Nanobody design against Leptospira molybdopterin cofactor biosynthesis protein D

Target sequence: MKVEILCFAALKDFFPIKQTIEIEFNFNVSQLKEFLGKQNPNAVKILNVSRVSINQRIVKEAEIIPENAIIAILPPSSGG

Starting nanobody, numbered sequentially rather than by an antibody scheme: DVQLVESGGGLVHPGGSLRLSCAASGRTDGLYATGWFRQAPGKDREFVAAIIWSLDFTYYADSVQGRFTISRDNDKNSVYLQMNSLKPEDTAVYYCAAALDDSGAIDESDYDYWGRGTQVTVSS

Predicted complex (target, then binder):
């Protein structure tokens, strides 16, 4: 299934600001972070601490990703 | 420095609507994000909604998605929170906050400036 990924803040150093990717049906947020970490292992630490929105709603790691979702990955500030 | 002033709070019946405003003044050029938080009596302050200025990108806590809408007015340096279908559970002091640096803008620590808050009470 296709989803759109929006990367914010420091994540723009590791991924395009906006991209369309194809993932398996019934992926959750945790599995998406793992998938992206395999594409760029340097991003694993920041991905692990990032919050995620699905279609503009902040969600938890176990949330199942719907088809054609717009997913924002929202890392914490780097400390001020 | 940035000063934030909330307004528009009040008492409303369940199912009603209120519109909160956040007016920013001072050094407001280059603000990254503006957000709303709320604190109910005896609870921790929680994220409600945010807007990232440069992207016009908005996002919401799960509990308010579909009922609340955050928006902005660039000419007045103002951000608004339209609150519809209000429930007793929405009763809280609502705070406006502003962030200077890019981040996810969800956690309190992402925000540098805070208003004093405005009371919203939803009661029969």
């Amino acid at each position: 299934m296709k989803v759109e990924i929006l990367c914010f803040a420091a994540l723009k150093d590791f991924f395009p600001i906006k991209q369309t990717i194809e993932i398996e049906f019934n992926f959750n947020v945790s599995q998406l972070k793992e998938f992206l970490g395999k594409q760029n292992p340097n991003a694993v630490k920041i991905l692990n601490v990032s919050r995620v929105s699905i279609n503009q709603r902040i969600v938890k790691e176990a949330e199942i990703i719907p088809e054609n979702a717009i997913i924002a990955i929202l890392p914490p500030s780097s400390g001020g | 420095d940035v000063q934030l002033v909330e307004s528009g709070g009040g008492l409303v019946h369940p199912g009603g609507s209120l519109r909160l405003s956040c007016a920013a003044s001072g050094r407001t050029d280059g603000l990254y994000a503006t957000g709303w938080f709320r604190q109910a009596p005896g609870k921790d302050r929680e994220f409600v909604a945010a807007i990232i200025w440069s992207l016009d990108f908005t996002y919401y806590a799960d509990s308010v998605q579909g009922r609340f809408t955050i928006s902005r007015d660039n000419d007045k340096n103002s951000v608004y929170l339209q609150m519809n279908s209000l429930k007793p559970e929405d009763t809280a002091v609502y705070y406006c906050a502003a962030a200077l640096d890019d981040s996810g803008a969800i956690d309190e620590s992402d925000y540098d400036y805070w208003g004093r808050g405005t009371q919203v009470t939803v009661s029969s």

All structures and binding changes here are computed, not measured, and reflect how a model rates each variant's predicted interface.

What does S109Q do in the binder's CDR3, where the serine only grazes the target's S77? The replacement is predicted to be neutral. Glutamine makes equally little contact, suggesting that this position is peripheral, although the binder's I52 loses touch with the target's F8. The starting design remains the baseline.

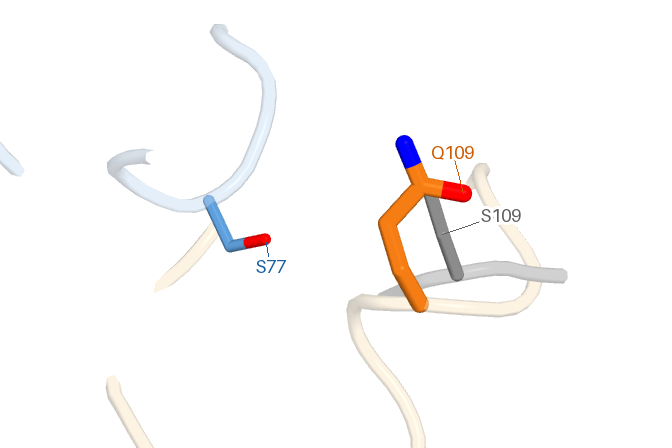
S109Q beside the target's S77, with the old side chain gray, the new one orange and target residues blue. These views use one predicted model apiece and draw its polar contacts as dashes; some don't hold up in repeat predictions, and the text doesn't count them.

The binder's D102, in CDR3, rests against the target's A9 and forms a salt bridge with its K12. How does D102N fare? It is predicted to be strongly deleterious, and no reliable binding arrangement emerges. Asparagine keeps the shape of aspartate but is uncharged, so the negative charge probably matters here.

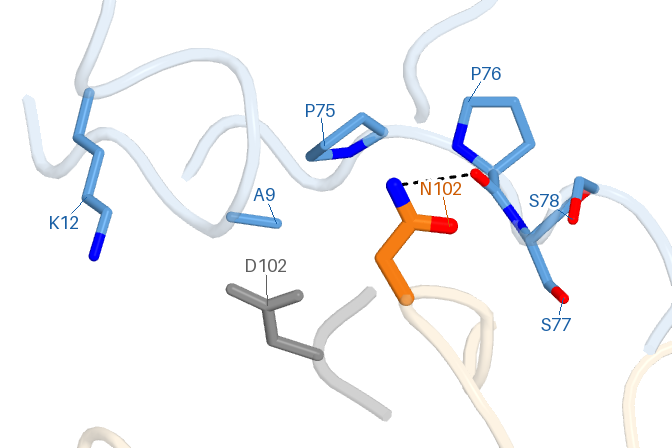
D102N with the target's A9, K12 and P75 to S78.

In CDR2, the binder's T58 hydrogen-bonds to the target's Q56 through both backbone and side chain. What follows from T58P? The prediction is deleterious, with the binder's placement uncertain. Proline has neither a hydroxyl nor a backbone NH, and it restricts the chain, any of which could disturb this pairing.

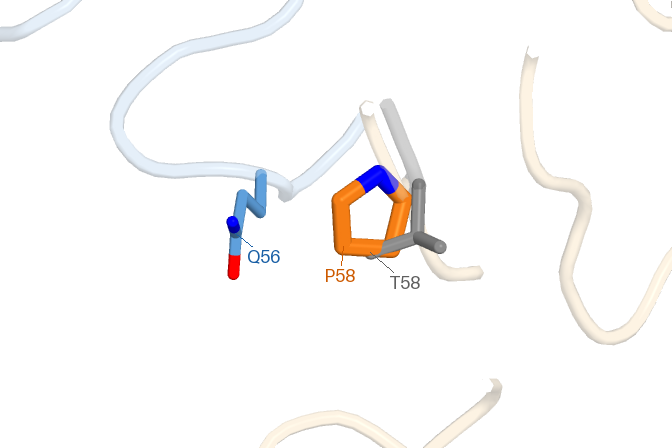
T58P beside the target's Q56.

What about T58L, at the same partner of the target's Q56? This is also predicted to be deleterious. Leucine preserves the backbone hydrogen bond but cannot make the side-chain one, which points to a role for the hydroxyl.

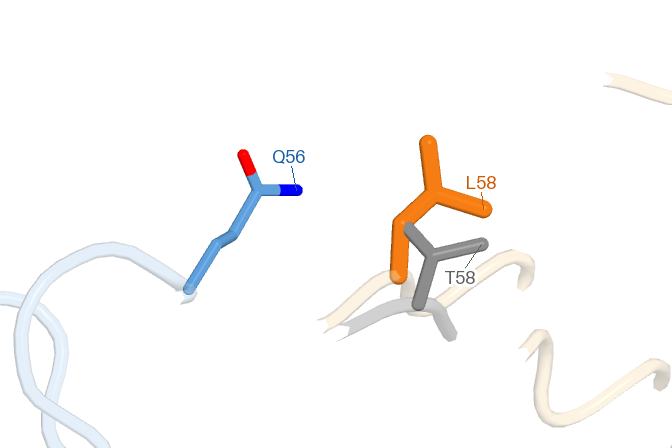
T58L beside the target's Q56.

The binder's F57, in CDR2, lies against the target's L6, F8 and A72. How does this hydrophobic patch respond to F57L? A strongly deleterious effect is predicted, and the model cannot place the binder with confidence. Leucine is hydrophobic too, but probably lacks the reach and flat face needed to cover these strand residues.

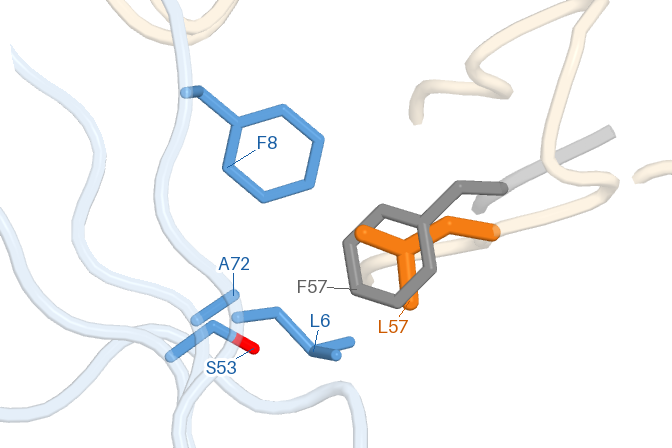
F57L with the target's L6, F8, S53 and A72.

The binder's D101, in CDR3, has no lasting contact with the target. What happens with D101R? The replacement is predicted to be beneficial and joins the baseline. Arginine hydrogen-bonds to the target's S77, while the binder's I52 loses contact with the target's F8 and its D102 loses the salt bridge to K12. The gain could come from the new bond or from reversing a charge in an acidic loop.

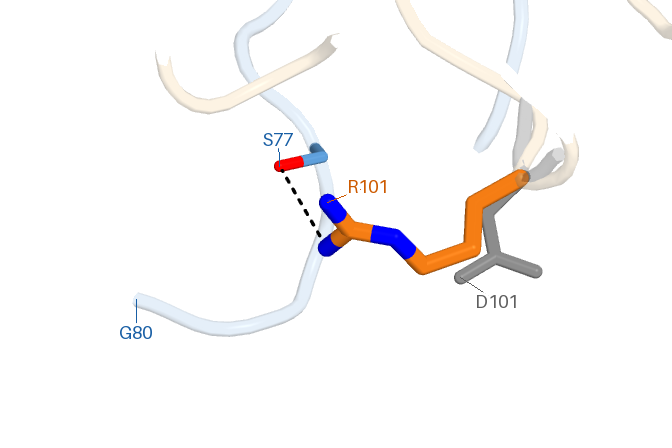
D101R with the target's S77 and G80.

What comes of I106V, which shortens a CDR3 side chain nestled against the target's R51, I58 and L74? The prediction is beneficial, and the baseline now carries D101R/I106V. Valine still touches R51 and L74 but no longer I58. Lost contact does not itself explain a gain, though the smaller side chain may let the loop settle more easily.

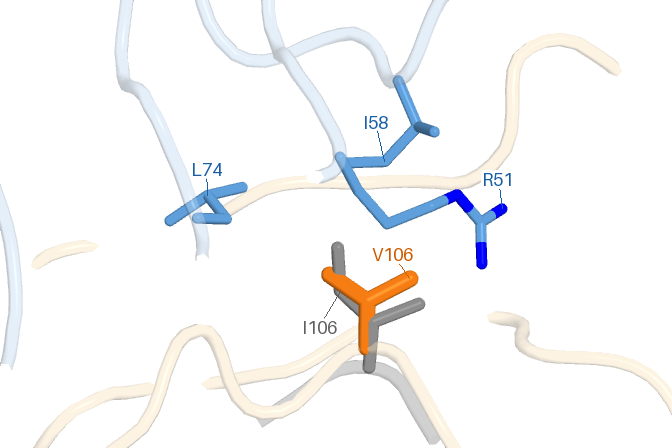
I106V with the target's R51, I58 and L74.

The binder's S103, in CDR3, sits against the target's S77. Where does S103V lead? It is predicted to be strongly deleterious. Valine only brushes the target's F8, A9 and S77, and the binder's G104 loses its backbone hydrogen bond to the target's P75. The binder's D102 gains a bond to the target's A9 backbone and regains the K12 salt bridge, but the branched side chain seems to displace the loop.

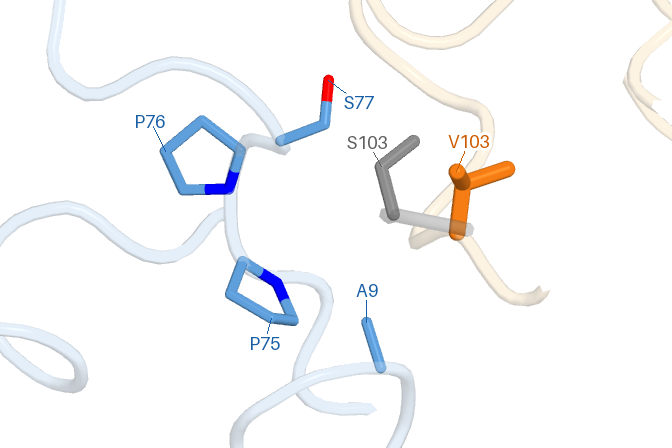
S103V with the target's A9 and P75 to S77.

Does S103Q, a longer polar replacement for the serine touching the target's S77, behave differently? Again the predicted effect is strongly deleterious. Glutamine keeps that contact, and the binder's D102 gains the same bonds to the target's A9 and K12, but its R101 lets go of S77. Polarity alone apparently cannot substitute for serine's compact shape.

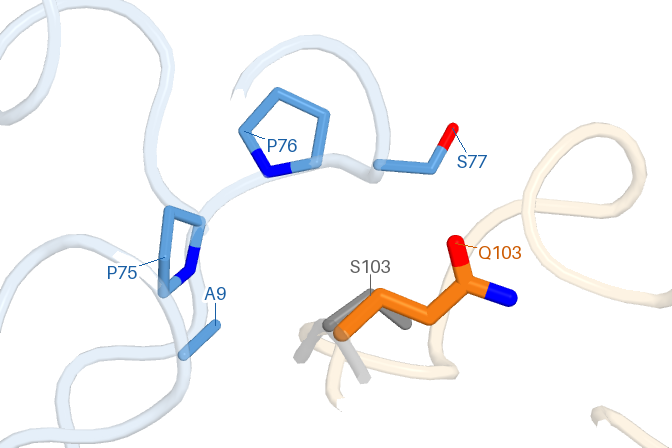
S103Q with the target's A9 and P75 to S77.

The binder's R101 hydrogen-bonds to the target's S77, so what does R101K do? It is predicted to be neutral, and arginine stays. Lysine makes no persistent contact, which suggests that the earlier gain owed more to adding positive charge or removing aspartate than to the hydrogen bond.

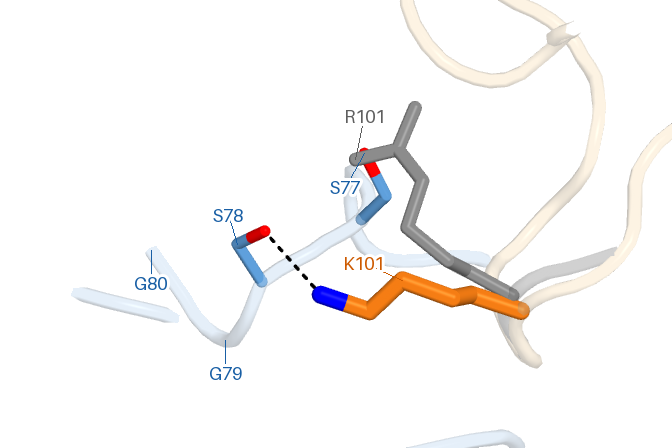
R101K with the target's S77 to G80.

How does S103W fare, putting a large ring where serine meets the target's S77? The prediction is deleterious, though less so than for valine or glutamine. Tryptophan still touches S77, the binder's S109 gains a hydrogen bond to it, and its R101 loses one. The binder's D102 trades contact with the target's A9 for the K12 salt bridge. Every larger residue tried here rearranges the loop's contacts, so serine seems to fit best, although the penalty does not track size.

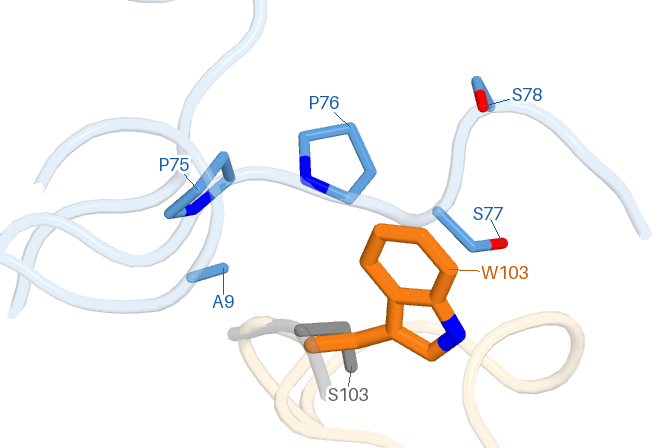
S103W with the target's A9 and P75 to S78.

What does T58S mean for the binder's backbone and side-chain hydrogen bonds to the target's Q56? The replacement is predicted to be neutral and is not carried forward. Serine keeps these bonds. Taken with proline and leucine, this implies that the hydroxyl matters and threonine's methyl group is dispensable.

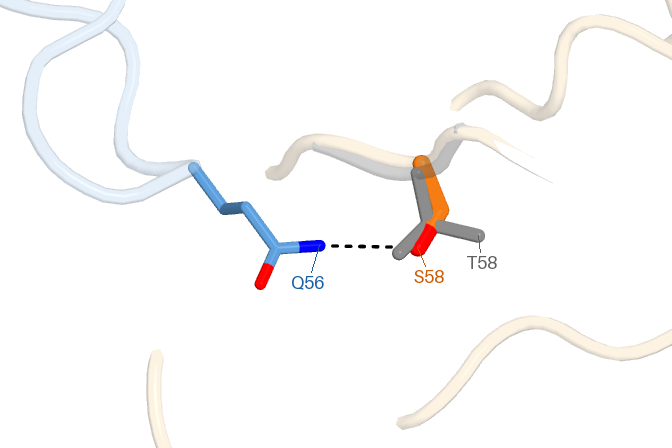
T58S beside the target's Q56.

The binder's Y59, in CDR2, lies across the target's Q56, I58 and L74. What is the effect of Y59R? It is predicted to be strongly deleterious, leaving no trustworthy model of the complex. A flexible, charged side chain is probably a poor substitute for a ring on this largely hydrophobic surface, especially near the target's positive R51.

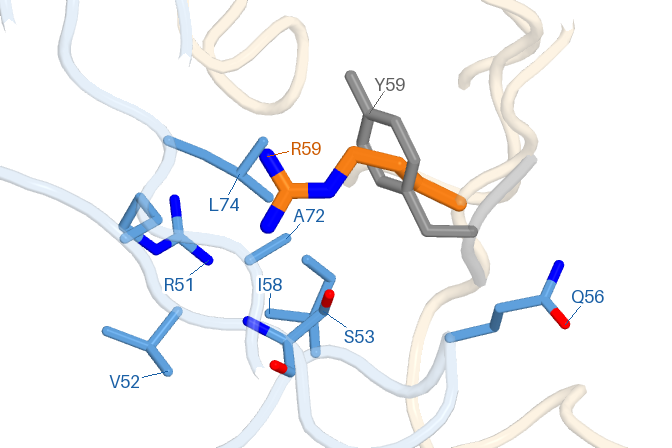
Y59R, laid onto the earlier design's pose, with target residues including R51, Q56, I58 and L74.

Also in CDR2, the binder's L55 leans on the target's F8. What does L55E bring? A beneficial effect is predicted, making D101R/I106V/L55E the baseline. Glutamate still touches F8, presumably through its carbon chain. Its charge may suit the target's nearby K12, but no salt bridge appears, so the contacts leave the gain unexplained.

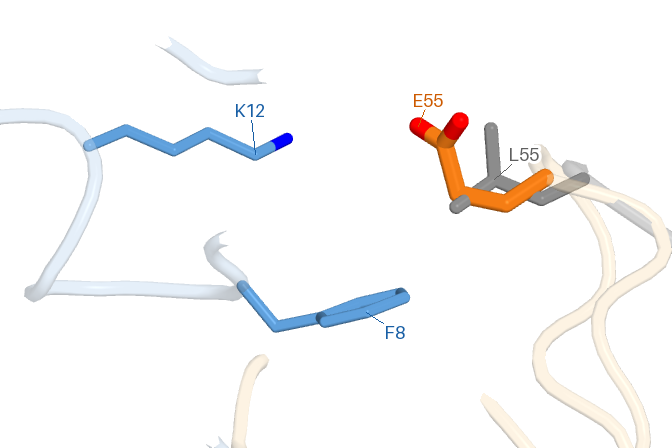
L55E with the target's F8 and K12.

In this baseline, the binder's D102 touches only the target's A9. How does D102E compare? It is predicted to be neutral, so aspartate stays. The longer glutamate keeps that contact and reaches the target's K12 to form a salt bridge. Alongside the earlier asparagine result, this suggests that an acidic residue matters more than a fixed bridge.

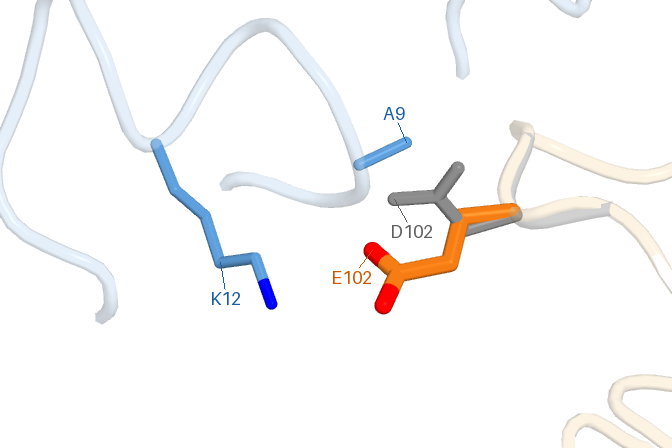
D102E with the target's A9 and K12.

The binder's G104, in CDR3, makes a backbone-to-backbone hydrogen bond with the target's P75. What happens when G104V adds a side chain? The outcome is predicted to be strongly deleterious. Valine touches the target's F8, L74 and P75, but the backbone bond is gone. Among other shifts, the binder's V106 moves from the target's L74 to I58, its F47 leaves I58, and its D110 loses a hydrogen bond to S77. Glycine probably allows a close approach that extra hydrophobic contact cannot replace.

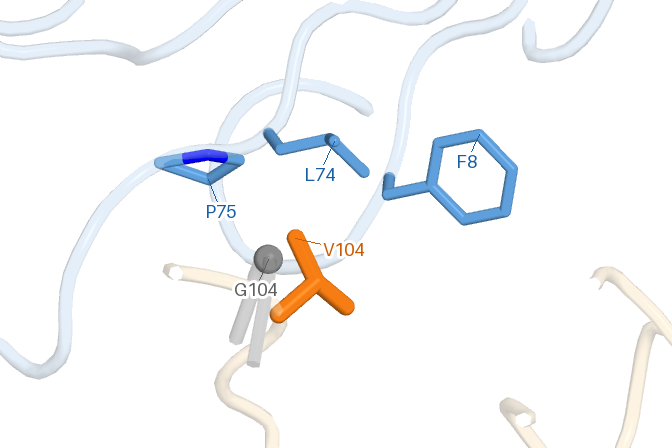
G104V with the target's F8, L74 and P75.

In CDR1, the binder's Y32 only skims the target's F8 and A9. What does Y32M change? The prediction is strongly deleterious. Methionine has no stable contact with the target, and the binder's G104 loses its bond to the target's P75. The binder's F47 and V106 shift as they do with G104V, and its D102 regains the salt bridge to the target's K12. The tyrosine may therefore act mainly as a support for CDR3.

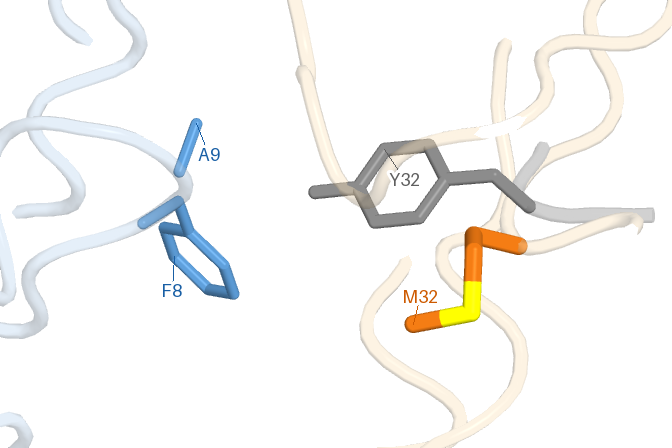
Y32M with the target's F8 and A9.

The binder's I52, in CDR2, touches the target's F8 in the current baseline. How does I52M turn out? It is predicted to be neutral and is not kept. Methionine touches F8 too, so this spot appears to accept hydrophobic side chains of different shapes.

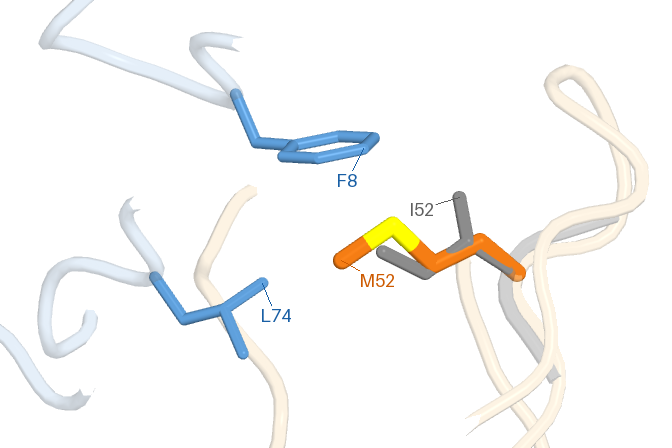
I52M with the target's F8 and L74.

And L31I, at a CDR1 position with no consistent target contact? A neutral effect is predicted, and the baseline is unchanged. Isoleucine stays clear of the target as well, which probably explains the indifference.

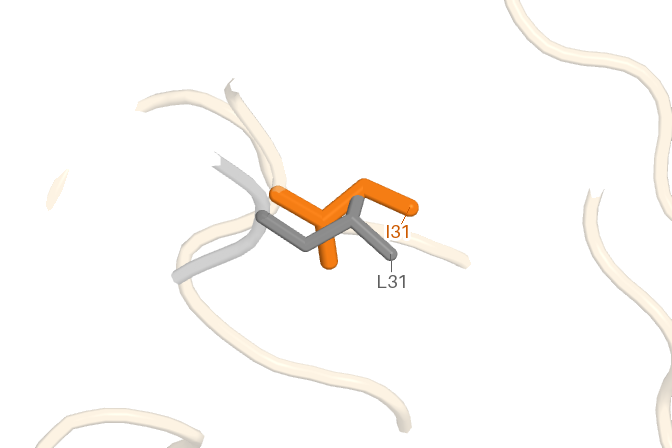
L31I, with no target residue close enough to be drawn.

The best design overall is L55E/D101R/I106V, with a confidently modelled interface and a large predicted improvement over the start.

Its sequence: DVQLVESGGGLVHPGGSLRLSCAASGRTDGLYATGWFRQAPGKDREFVAAIIWSEDFTYYADSVQGRFTISRDNDKNSVYLQMNSLKPEDTAVYYCAAALRDSGAVDESDYDYWGRGTQVTVSS

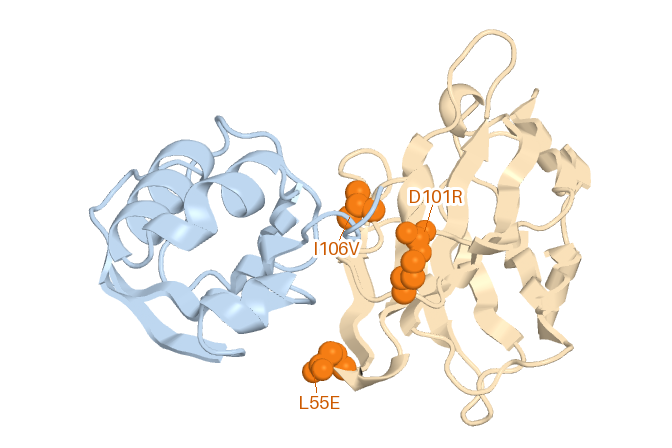
The final complex, with the target pale blue, the binder pale orange and side chains that differ from the start as orange spheres.

Against this target, the predictions favor aromatic rings at binder positions 57 and 59, covering the target's L6, F8 and A72 and its Q56, I58 and L74, respectively. Between the rings, position 58 does best with a small hydroxyl side chain for the target's Q56. The binder's Y60 pairs through its backbone with the target's Q56 and I58, its D62 and D107 form salt bridges with the target's R57 and R51, and its D110 bonds to the target's S77, though none of these was varied.

In the binder's CDR3, the predictions favor a basic residue at 101, an acidic one at 102, serine at 103, glycine at 104 for the backbone bond to the target's P75, and valine over isoleucine at 106. Elsewhere in the binder, they favor tyrosine at 32 and glutamate over leucine at 55, while 31, 52 and 109 tolerate the replacements tried. They argue against giving up the rings, removing the hydroxyl at 58 or the charge at 102, and enlarging 103 or 104, even when doing so adds contacts.